The starting design is a helical minibinder of 67 residues, set against a DUF6514 family protein from Oscillospiraceae. The target sequence may cover just one domain of that protein.

Target: MRKRFIARASCCGRLVRYYLLVNAASGGSRMYGILIEGGGSQEKIPAITPSRRRIQSLLEQLVQGCVTPVTVRDVVEDWLLM

Starting design: NEEEEREEFRRLIRRFIELARRLGDEKLLRGARFLKYAVNSPNIERHIKELEQIIAYLEEKIKEMAQ

This is the structural model for those sequences.
């Protein structure tokens, strides 16, 4: 599993960092996840989608909305149901 | 109880939106729509604590503007 830094945002005086997680699967398949760090906590969701386009869109939305580690799992769970 | 905590969290969301509007901060307003996903979270107490800290920060920012 590889971790790639994507963005940094200042959220109400707190620095939040957003990472893409890349899980290389056998047979050439990939699963993408995210890692969010900030405010003394972190949240790691290692396998969200095999779609690079979808995960990039999700990360952009998370950064724009300053989604924190506390909230991100709830956001992703509802995002997957769309 | 659980419903009281959810009602408290919804009230905090409304307060957050009010403060974001007074500050004129579009990023905060964009973020507000993500807070609704936490309303039914099994860990609502963590969400309340985080949002209370954010609200306190924003209230301080508004006091600075009033000087």
């Amino acid at each position: 599993m590889r971790k790639r830094f994507i963005a940094r945002a200042s959220c109400c005086g707190r620095l939040v960092r957003y990472y893409l997680l890349v899980n290389a699967a056998s047979g050439g398949s990939r699963m993408y996840g995210i890692l969010i760090e900030g405010g003394g906590s972190q949240e790691k969701i290692p396998a969200i989608t095999p779609s690079r386009r979808r995960i990039q869109s999700l990360l952009e939305q998370l950064v724009q909305g300053c989604v924190t580690p506390v909230t991100v799992r709830d956001v992703v769970e509802d995002w997957l149901l769309m | 109880n659980e419903e009281e905590e959810r009602e408290e969290f919804r009230r905090l969301i409304r307060r957050f939106i009010e403060l974001a509007r007074r500050l004129g901060d579009e990023k905060l307003l964009r973020g507000a729509r993500f807070l609704k996903y936490a309303v039914n979270s099994p860990n609502i107490e963590r969400h309340i604590k985080e949002l209370e800290q954010i609200i306190a920060y924003l209230e301080e920012k508004i006091k600075e503007m009033a000087q």

Every structure and binding outcome described here is a computer prediction, and none has been measured.

The binder presents its second and third helices to the target. On helix 2, F34 rests against target Q61, G65, V67 and V75, Y37 lies along target D74, V75 and D78, and K27 reaches target C66. On helix 3, H47 sits against target V70 and T71 and hydrogen bonds to D74, as does S41 from the binder's preceding loop. Binder R46 and E50 also meet target V70, while E50 and Q53 hydrogen bond to target T68 and R14, respectively. Further along, binder I54, Y57 and L58 gather around C12 in a target loop.

All replacements below are in the binder, and each round is made on the running best and compared with it.

## Round 1: I54A

With I54A, predicted affinity rises. The isoleucine on helix 3 touches target C12, and alanine keeps that contact with only a methyl group. The smaller side chain may let the helix settle more comfortably against the loop, although the contacts themselves show no difference. I54A enters the running best.

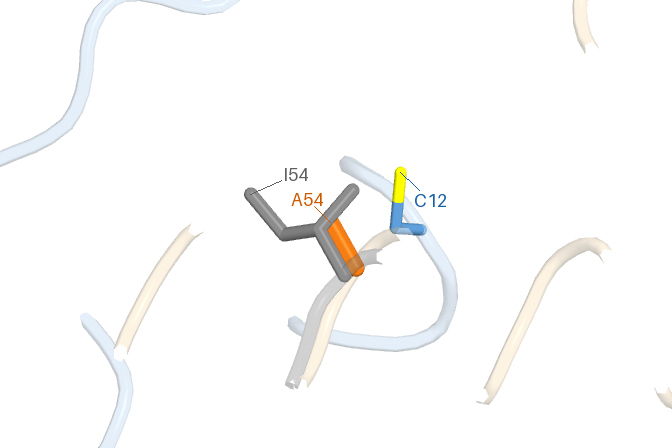
Binder replacement I54A beside target C12, with the old side chain in gray, the new one in orange and target residues in blue. The close-ups each come from a single predicted structure, whose polar contacts are dashed; only those that persist from model to model count as bonds in the text.

## Round 2: A38L + Y57F

A38L + Y57F is predicted to destabilize the complex severely. In the running best, A38 on helix 2 only grazes target D74, and Y57 covers target C12 and G13. The variant cannot be placed reliably, so its contacts are unknown. Leucine may crowd the acidic group, or the tyrosine hydroxyl may be missed. Neither replacement is kept.

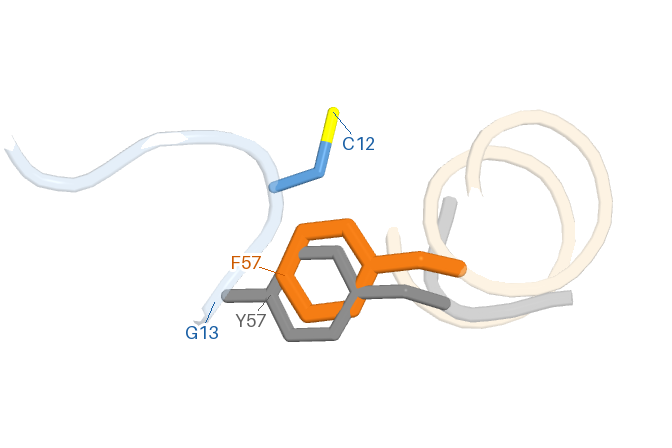
Binder replacement Y57F with target C12 and G13.

## Round 3: A38Y + Y57V

Predicted binding is much weaker with A38Y + Y57V, and the binder's position is again uncertain. A large ring replaces the methyl near target D74, while a short, branched side chain replaces the ring over target C12 and G13. Crowding at one site and lost coverage at the other are both plausible. The running best stands.

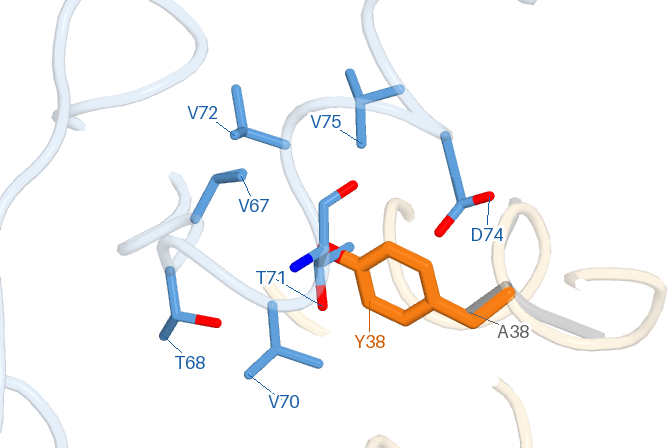
Binder replacement A38Y, laid onto the earlier design's pose, with target V67, T68, V70, T71, V72, D74 and V75.

## Round 4: L28T + Y57H

For L28T + Y57H, predicted affinity falls sharply. L28 on helix 2 lightly brushes target C12, so both replacements put smaller, more polar groups near the same loop. That could thin the nonpolar cover around the cysteine, but there is no trustworthy model of the complex to check. The pair is discarded.

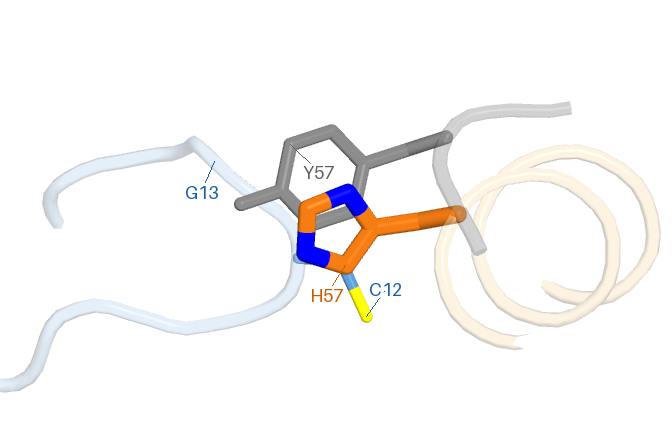
Binder replacement Y57H with target C12 and G13.

## Round 5: Y37E + Y57K

Y37E + Y57K makes predicted binding far weaker and leaves the docking unresolved. Both tyrosines lose their rings to flexible, charged side chains. Glutamate at 37 would bring negative charge toward target D74 and D78, and lysine at 57 would offer little flat surface to target C12 and G13. Both tyrosines stay.

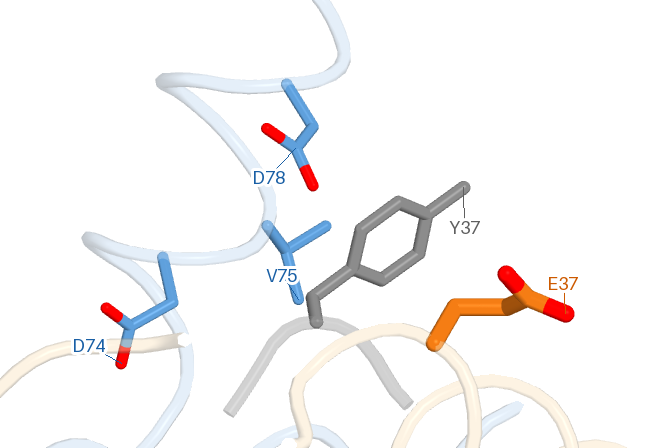
Binder replacement Y37E, laid onto the earlier design's pose, with target D74, V75 and D78.

## Round 6: H47Y

On its own, H47Y is predicted to destabilize the complex greatly. Histidine fits against target V70 and T71 while hydrogen bonding to D74, and with tyrosine no dependable arrangement emerges. Tyrosine can also donate a hydrogen bond, but its donor lies farther from the backbone, so the likely problem is length and geometry. H47 is retained.

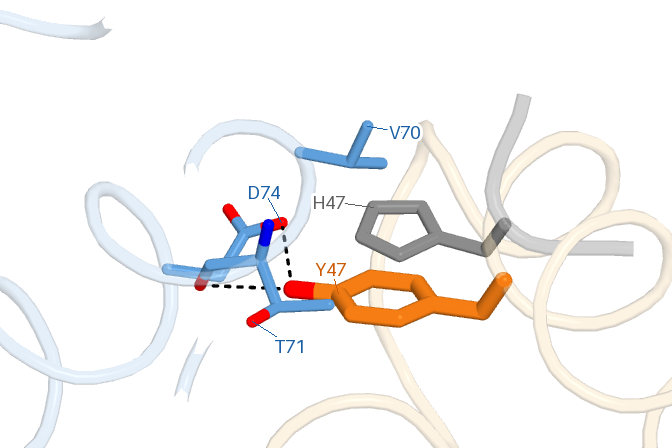
Binder replacement H47Y with target V70, T71 and D74.

## Round 7: G31S + Y57Q

Predicted affinity drops steeply with G31S + Y57Q. G31 on helix 2 makes only glancing contact with target G65, and serine adds a small polar group there. Glutamine removes the ring from target C12 and G13. The variant has no reliable placement, like every Y57 variant before it. This points to the tyrosine as important, though each of those carries a second replacement. The running best is unchanged.

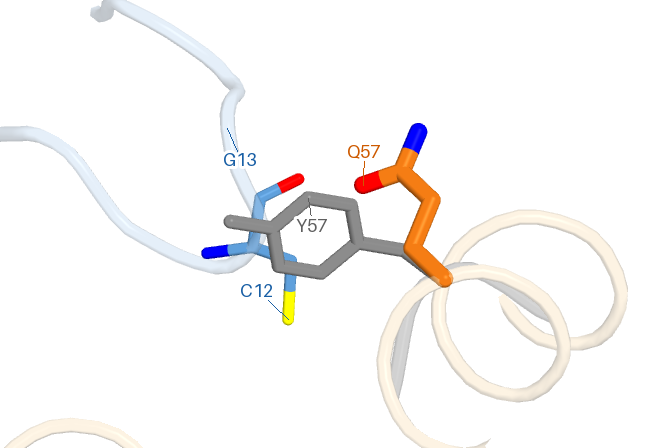
Binder replacement Y57Q with target C12 and G13.

## Round 8: F34S + Y37R

F34S + Y37R gives much weaker predicted binding. These residues lie one turn apart on helix 2, and their rings together span the target from Q61 and G65 across V67 and V75 to D74 and D78. Serine would leave much of the valine surface uncovered, a loss that arginine's attraction to the aspartates may be unable to offset. The modelled position is too uncertain to show new contacts, and the pair is dropped.

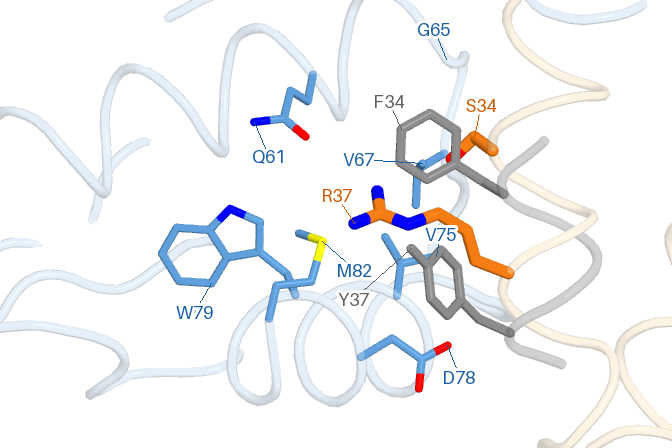
Binder replacements F34S + Y37R with target Q61, G65, V67, V75, D78, W79 and M82.

## Round 9: F34L + Y37R

With F34L + Y37R, predicted affinity falls. Leucine holds on to target V67 and V75 but loses Q61 and G65. Arginine forms a salt bridge with target D78 while giving up D74 and V75. Elsewhere, binder R30 gains a hydrogen bond to the backbone of target Q64, binder L35 meets target T71, and binder R46 leaves target V70.

This variant differs from the previous one only at position 34 and suffers less, which suggests that nonpolar bulk is useful there. It still does not displace the running best.

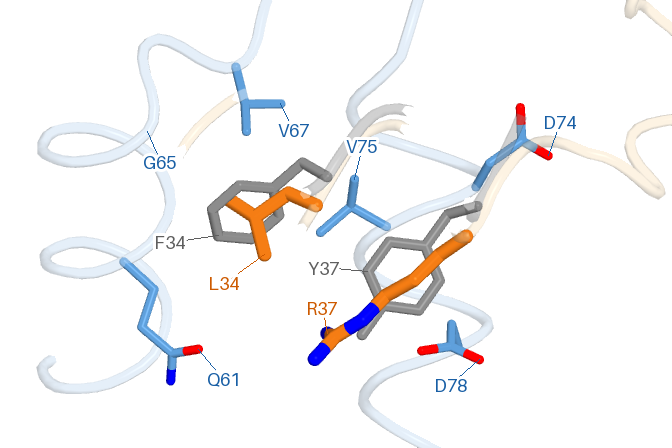
Binder replacements F34L + Y37R with target Q61, G65, V67, D74, V75 and D78.

## Round 10: G31A + N43H

G31A + N43H is predicted to stabilize the complex. Where glycine only skims target G65, alanine makes light contact with C11, G65 and C66. Position 43, in a binder loop, has no persistent target contact before or after. Binder K27 gains a hydrogen bond to the backbone of target S10, and binder R46 loses its close contact with target V70.

Alanine favors a helix more than glycine does and may fill a small gap, but its contribution cannot be separated from that of H43. Both join I54A in the running best.

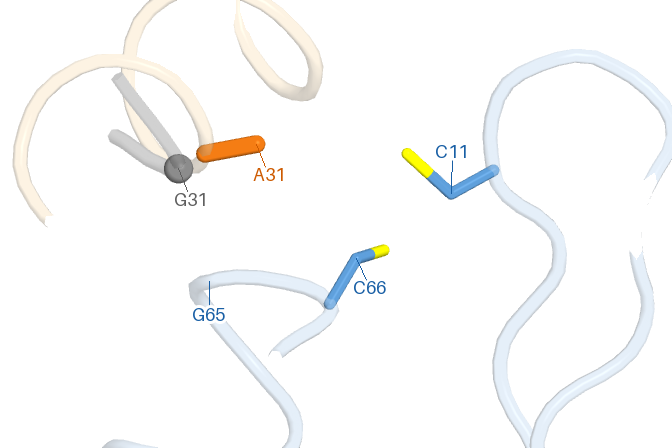
Binder replacement G31A with target C11, G65 and C66.

## Round 11: F34L + Y37R

On this updated background, F34L + Y37R makes predicted binding far weaker. Leucine now touches target G65 and V67, losing Q61 and V75, and arginine again trades the tyrosine's broad contact for a salt bridge to target D78. Neither residue covers target V75, which may contribute to the loss. Hydrogen bonds gained from binder R30 to the target Q64 backbone and from binder S41 to target D74 do not compensate. The pair is set aside.

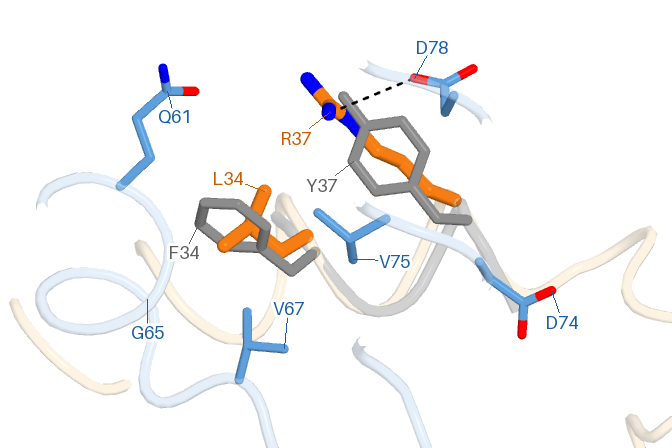
Binder replacements F34L + Y37R with target Q61, G65, V67, D74, V75 and D78.

## Round 12: H47Y

Repeating H47Y on the current running best sends predicted affinity down sharply. The histidine's contacts with target V70, T71 and D74 give way to a complex that cannot be modelled with confidence. The same result on two backgrounds supports the idea that this site suits a compact ring with a well-placed donor. H47 stays.

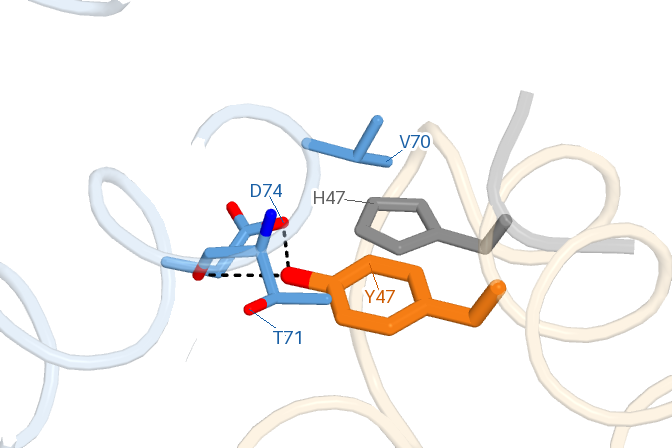
Binder replacement H47Y with target V70, T71 and D74.

## Round 13: L35F

Predicted binding is weaker with L35F. Neither leucine nor phenylalanine at this helix 2 position keeps a lasting contact with the target, so the interface does not explain the result. The larger ring might disturb the binder's own packing. L35 is kept.

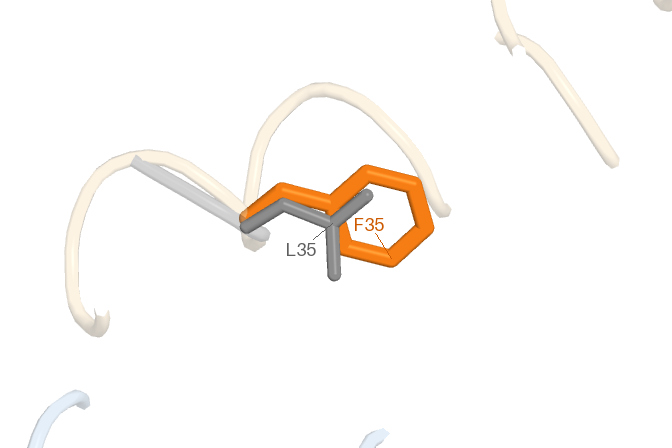
Binder replacement L35F, with no target residue close enough to be drawn.

## Round 14: R30S + R46A

R30S + R46A is predicted to destabilize the complex substantially. R30 on helix 2 lies against target Q64, and serine exchanges that contact for a hydrogen bond to the Q64 backbone. Position 46 just brushes target V70 as either arginine or alanine, and binder S41 gains a hydrogen bond to target D74.

These modest shifts hardly account for so large a loss. Removing two positive charges may reduce attraction to the target's acidic patch, or the long side chain at 30 may be missed. Both arginines remain.

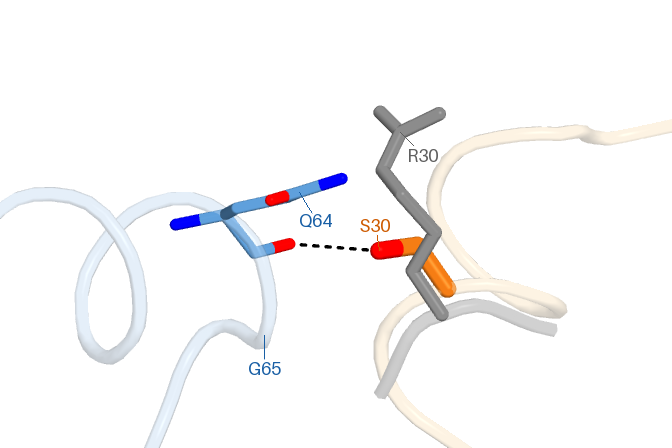
Binder replacement R30S with target Q64 and G65.

## Round 15: F16M + Y37F

Under F16M + Y37F, predicted affinity falls a long way. F16 reaches from helix 1 to target C12 in the running best, and methionine replaces its rigid ring with a flexible chain. Phenylalanine at 37 keeps a ring but has no polar group to offer target D74 and D78. Either could be responsible, and the variant's placement is too doubtful to tell. Neither is carried forward.

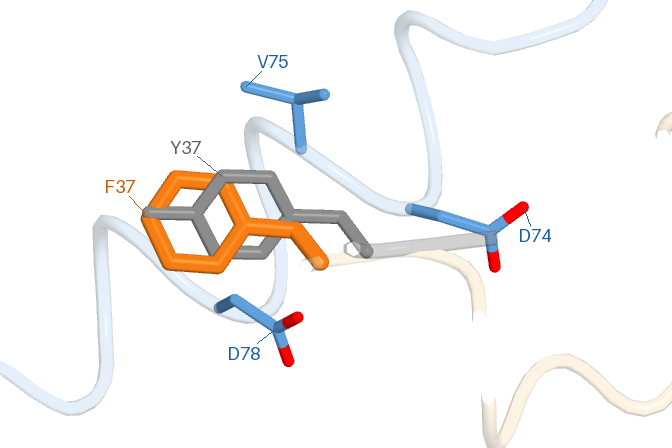
Binder replacement Y37F with target D74, V75 and D78.

## Round 16: A31Q + Y37H

Predicted binding is much stronger with A31Q + Y37H. Glutamine turns alanine's light touch into firm contact with target G65 and C66. Histidine preserves the tyrosine's contacts with target D74, V75 and D78 and adds a hydrogen bond to D78. Binder R30 also gains a hydrogen bond to the target Q64 backbone.

The histidine appears to combine a ring's coverage with a donor suited to the aspartate, while glutamine seems to fill available space. Their separate contributions are unknown, and both enter the running best.

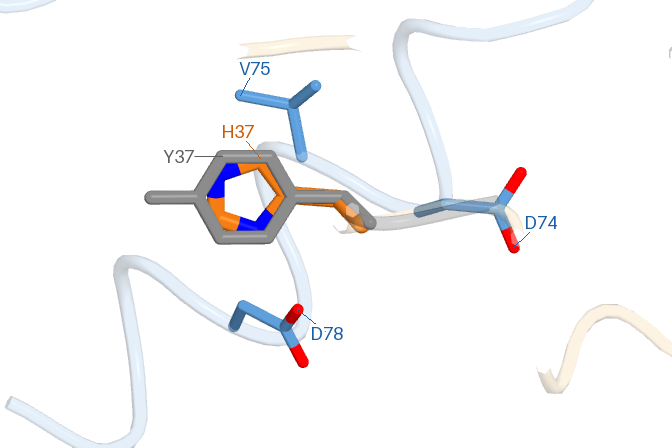
Binder replacement Y37H with target D74, V75 and D78.

## Round 17: E50V

E50V lowers predicted affinity. The glutamate on helix 3 touches target T68 and V70 and hydrogen bonds to T68, whereas valine keeps only the V70 contact. A short nonpolar side chain cannot accept that bond, which probably explains the loss. E50 is retained.

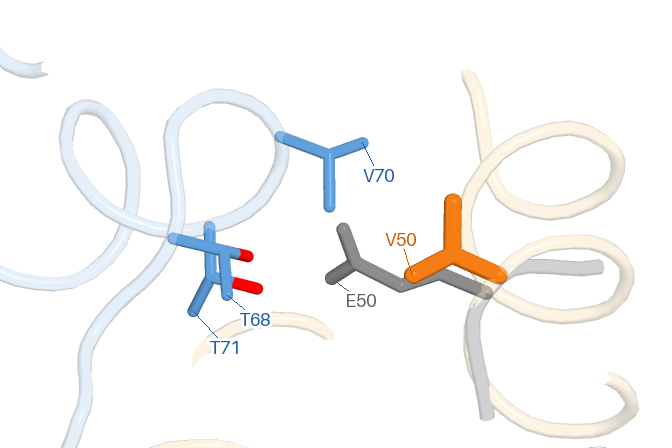
Binder replacement E50V with target T68, V70 and T71.

## Round 18: F34L + H37R

F34L + H37R is predicted to destabilize the complex heavily. Leucine keeps target G65 and V67 but loses Q61 and V75. Arginine makes a salt bridge to target D78 and lacks the histidine's contacts with D74 and V75, while binder S41 gains a hydrogen bond to target D74. Once more, the added charge pairing seems a poor exchange for the surface covered by two rings. The running best holds.

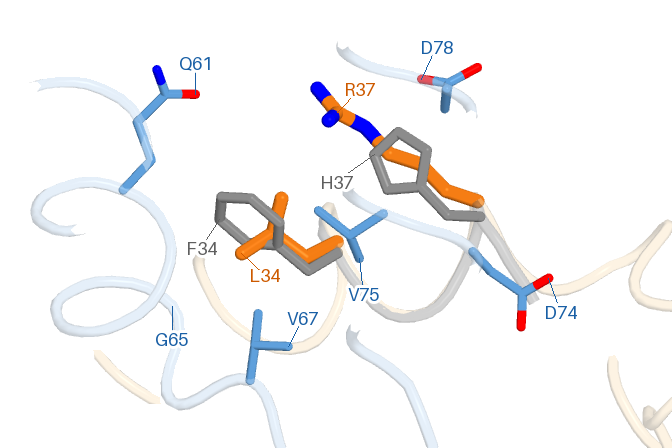
Binder replacements F34L + H37R with target Q61, G65, V67, D74, V75 and D78.

## The resulting design

The best design overall comes from round 16 and differs from the start by G31Q + Y37H + N43H + I54A. Its predicted binding is much stronger than that of the starting design, and its interface is modelled with confidence.

Final design: NEEEEREEFRRLIRRFIELARRLGDEKLLRQARFLKHAVNSPHIERHIKELEQAIAYLEEKIKEMAQ

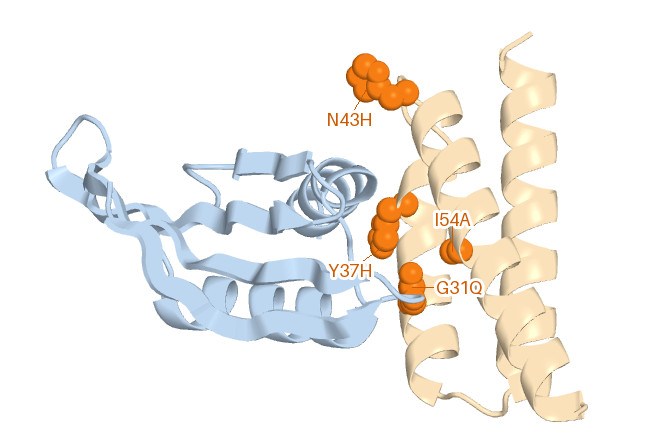
The whole final complex, with the target in pale blue, the binder in pale orange and the side chains that differ from the start as orange spheres.

## What this target wants

Along the target's helical surface, the predictions favor broad coverage combined with well-placed hydrogen bonds. Binder F34 supplies a large nonpolar ring over target Q61, G65, V67 and V75. Histidines at binder positions 37 and 47 cover nearby side chains while bonding to target D78 and D74, respectively. Binder E50 provides an acceptor for target T68, Q31 fills in against target G65 and C66, and R30 reaches the target Q64 backbone.

Around target C12, the favored arrangement is a small alanine at binder position 54 among the larger F16, Y57 and L58. Binder K27 and Q53 flank this patch with hydrogen bonds to the target's S10 backbone and R14.

The clearest replacements to avoid, each tested alone, are tyrosine at 47, valine at 50 and phenylalanine at 35. The predictions also disfavor giving up the rings at 34 and 37 for a salt bridge, replacing Y57, enlarging A38, removing R30 and R46 together, and combining F16M with Y37F. Those warnings come from paired replacements, so the cost at each individual position remains uncertain.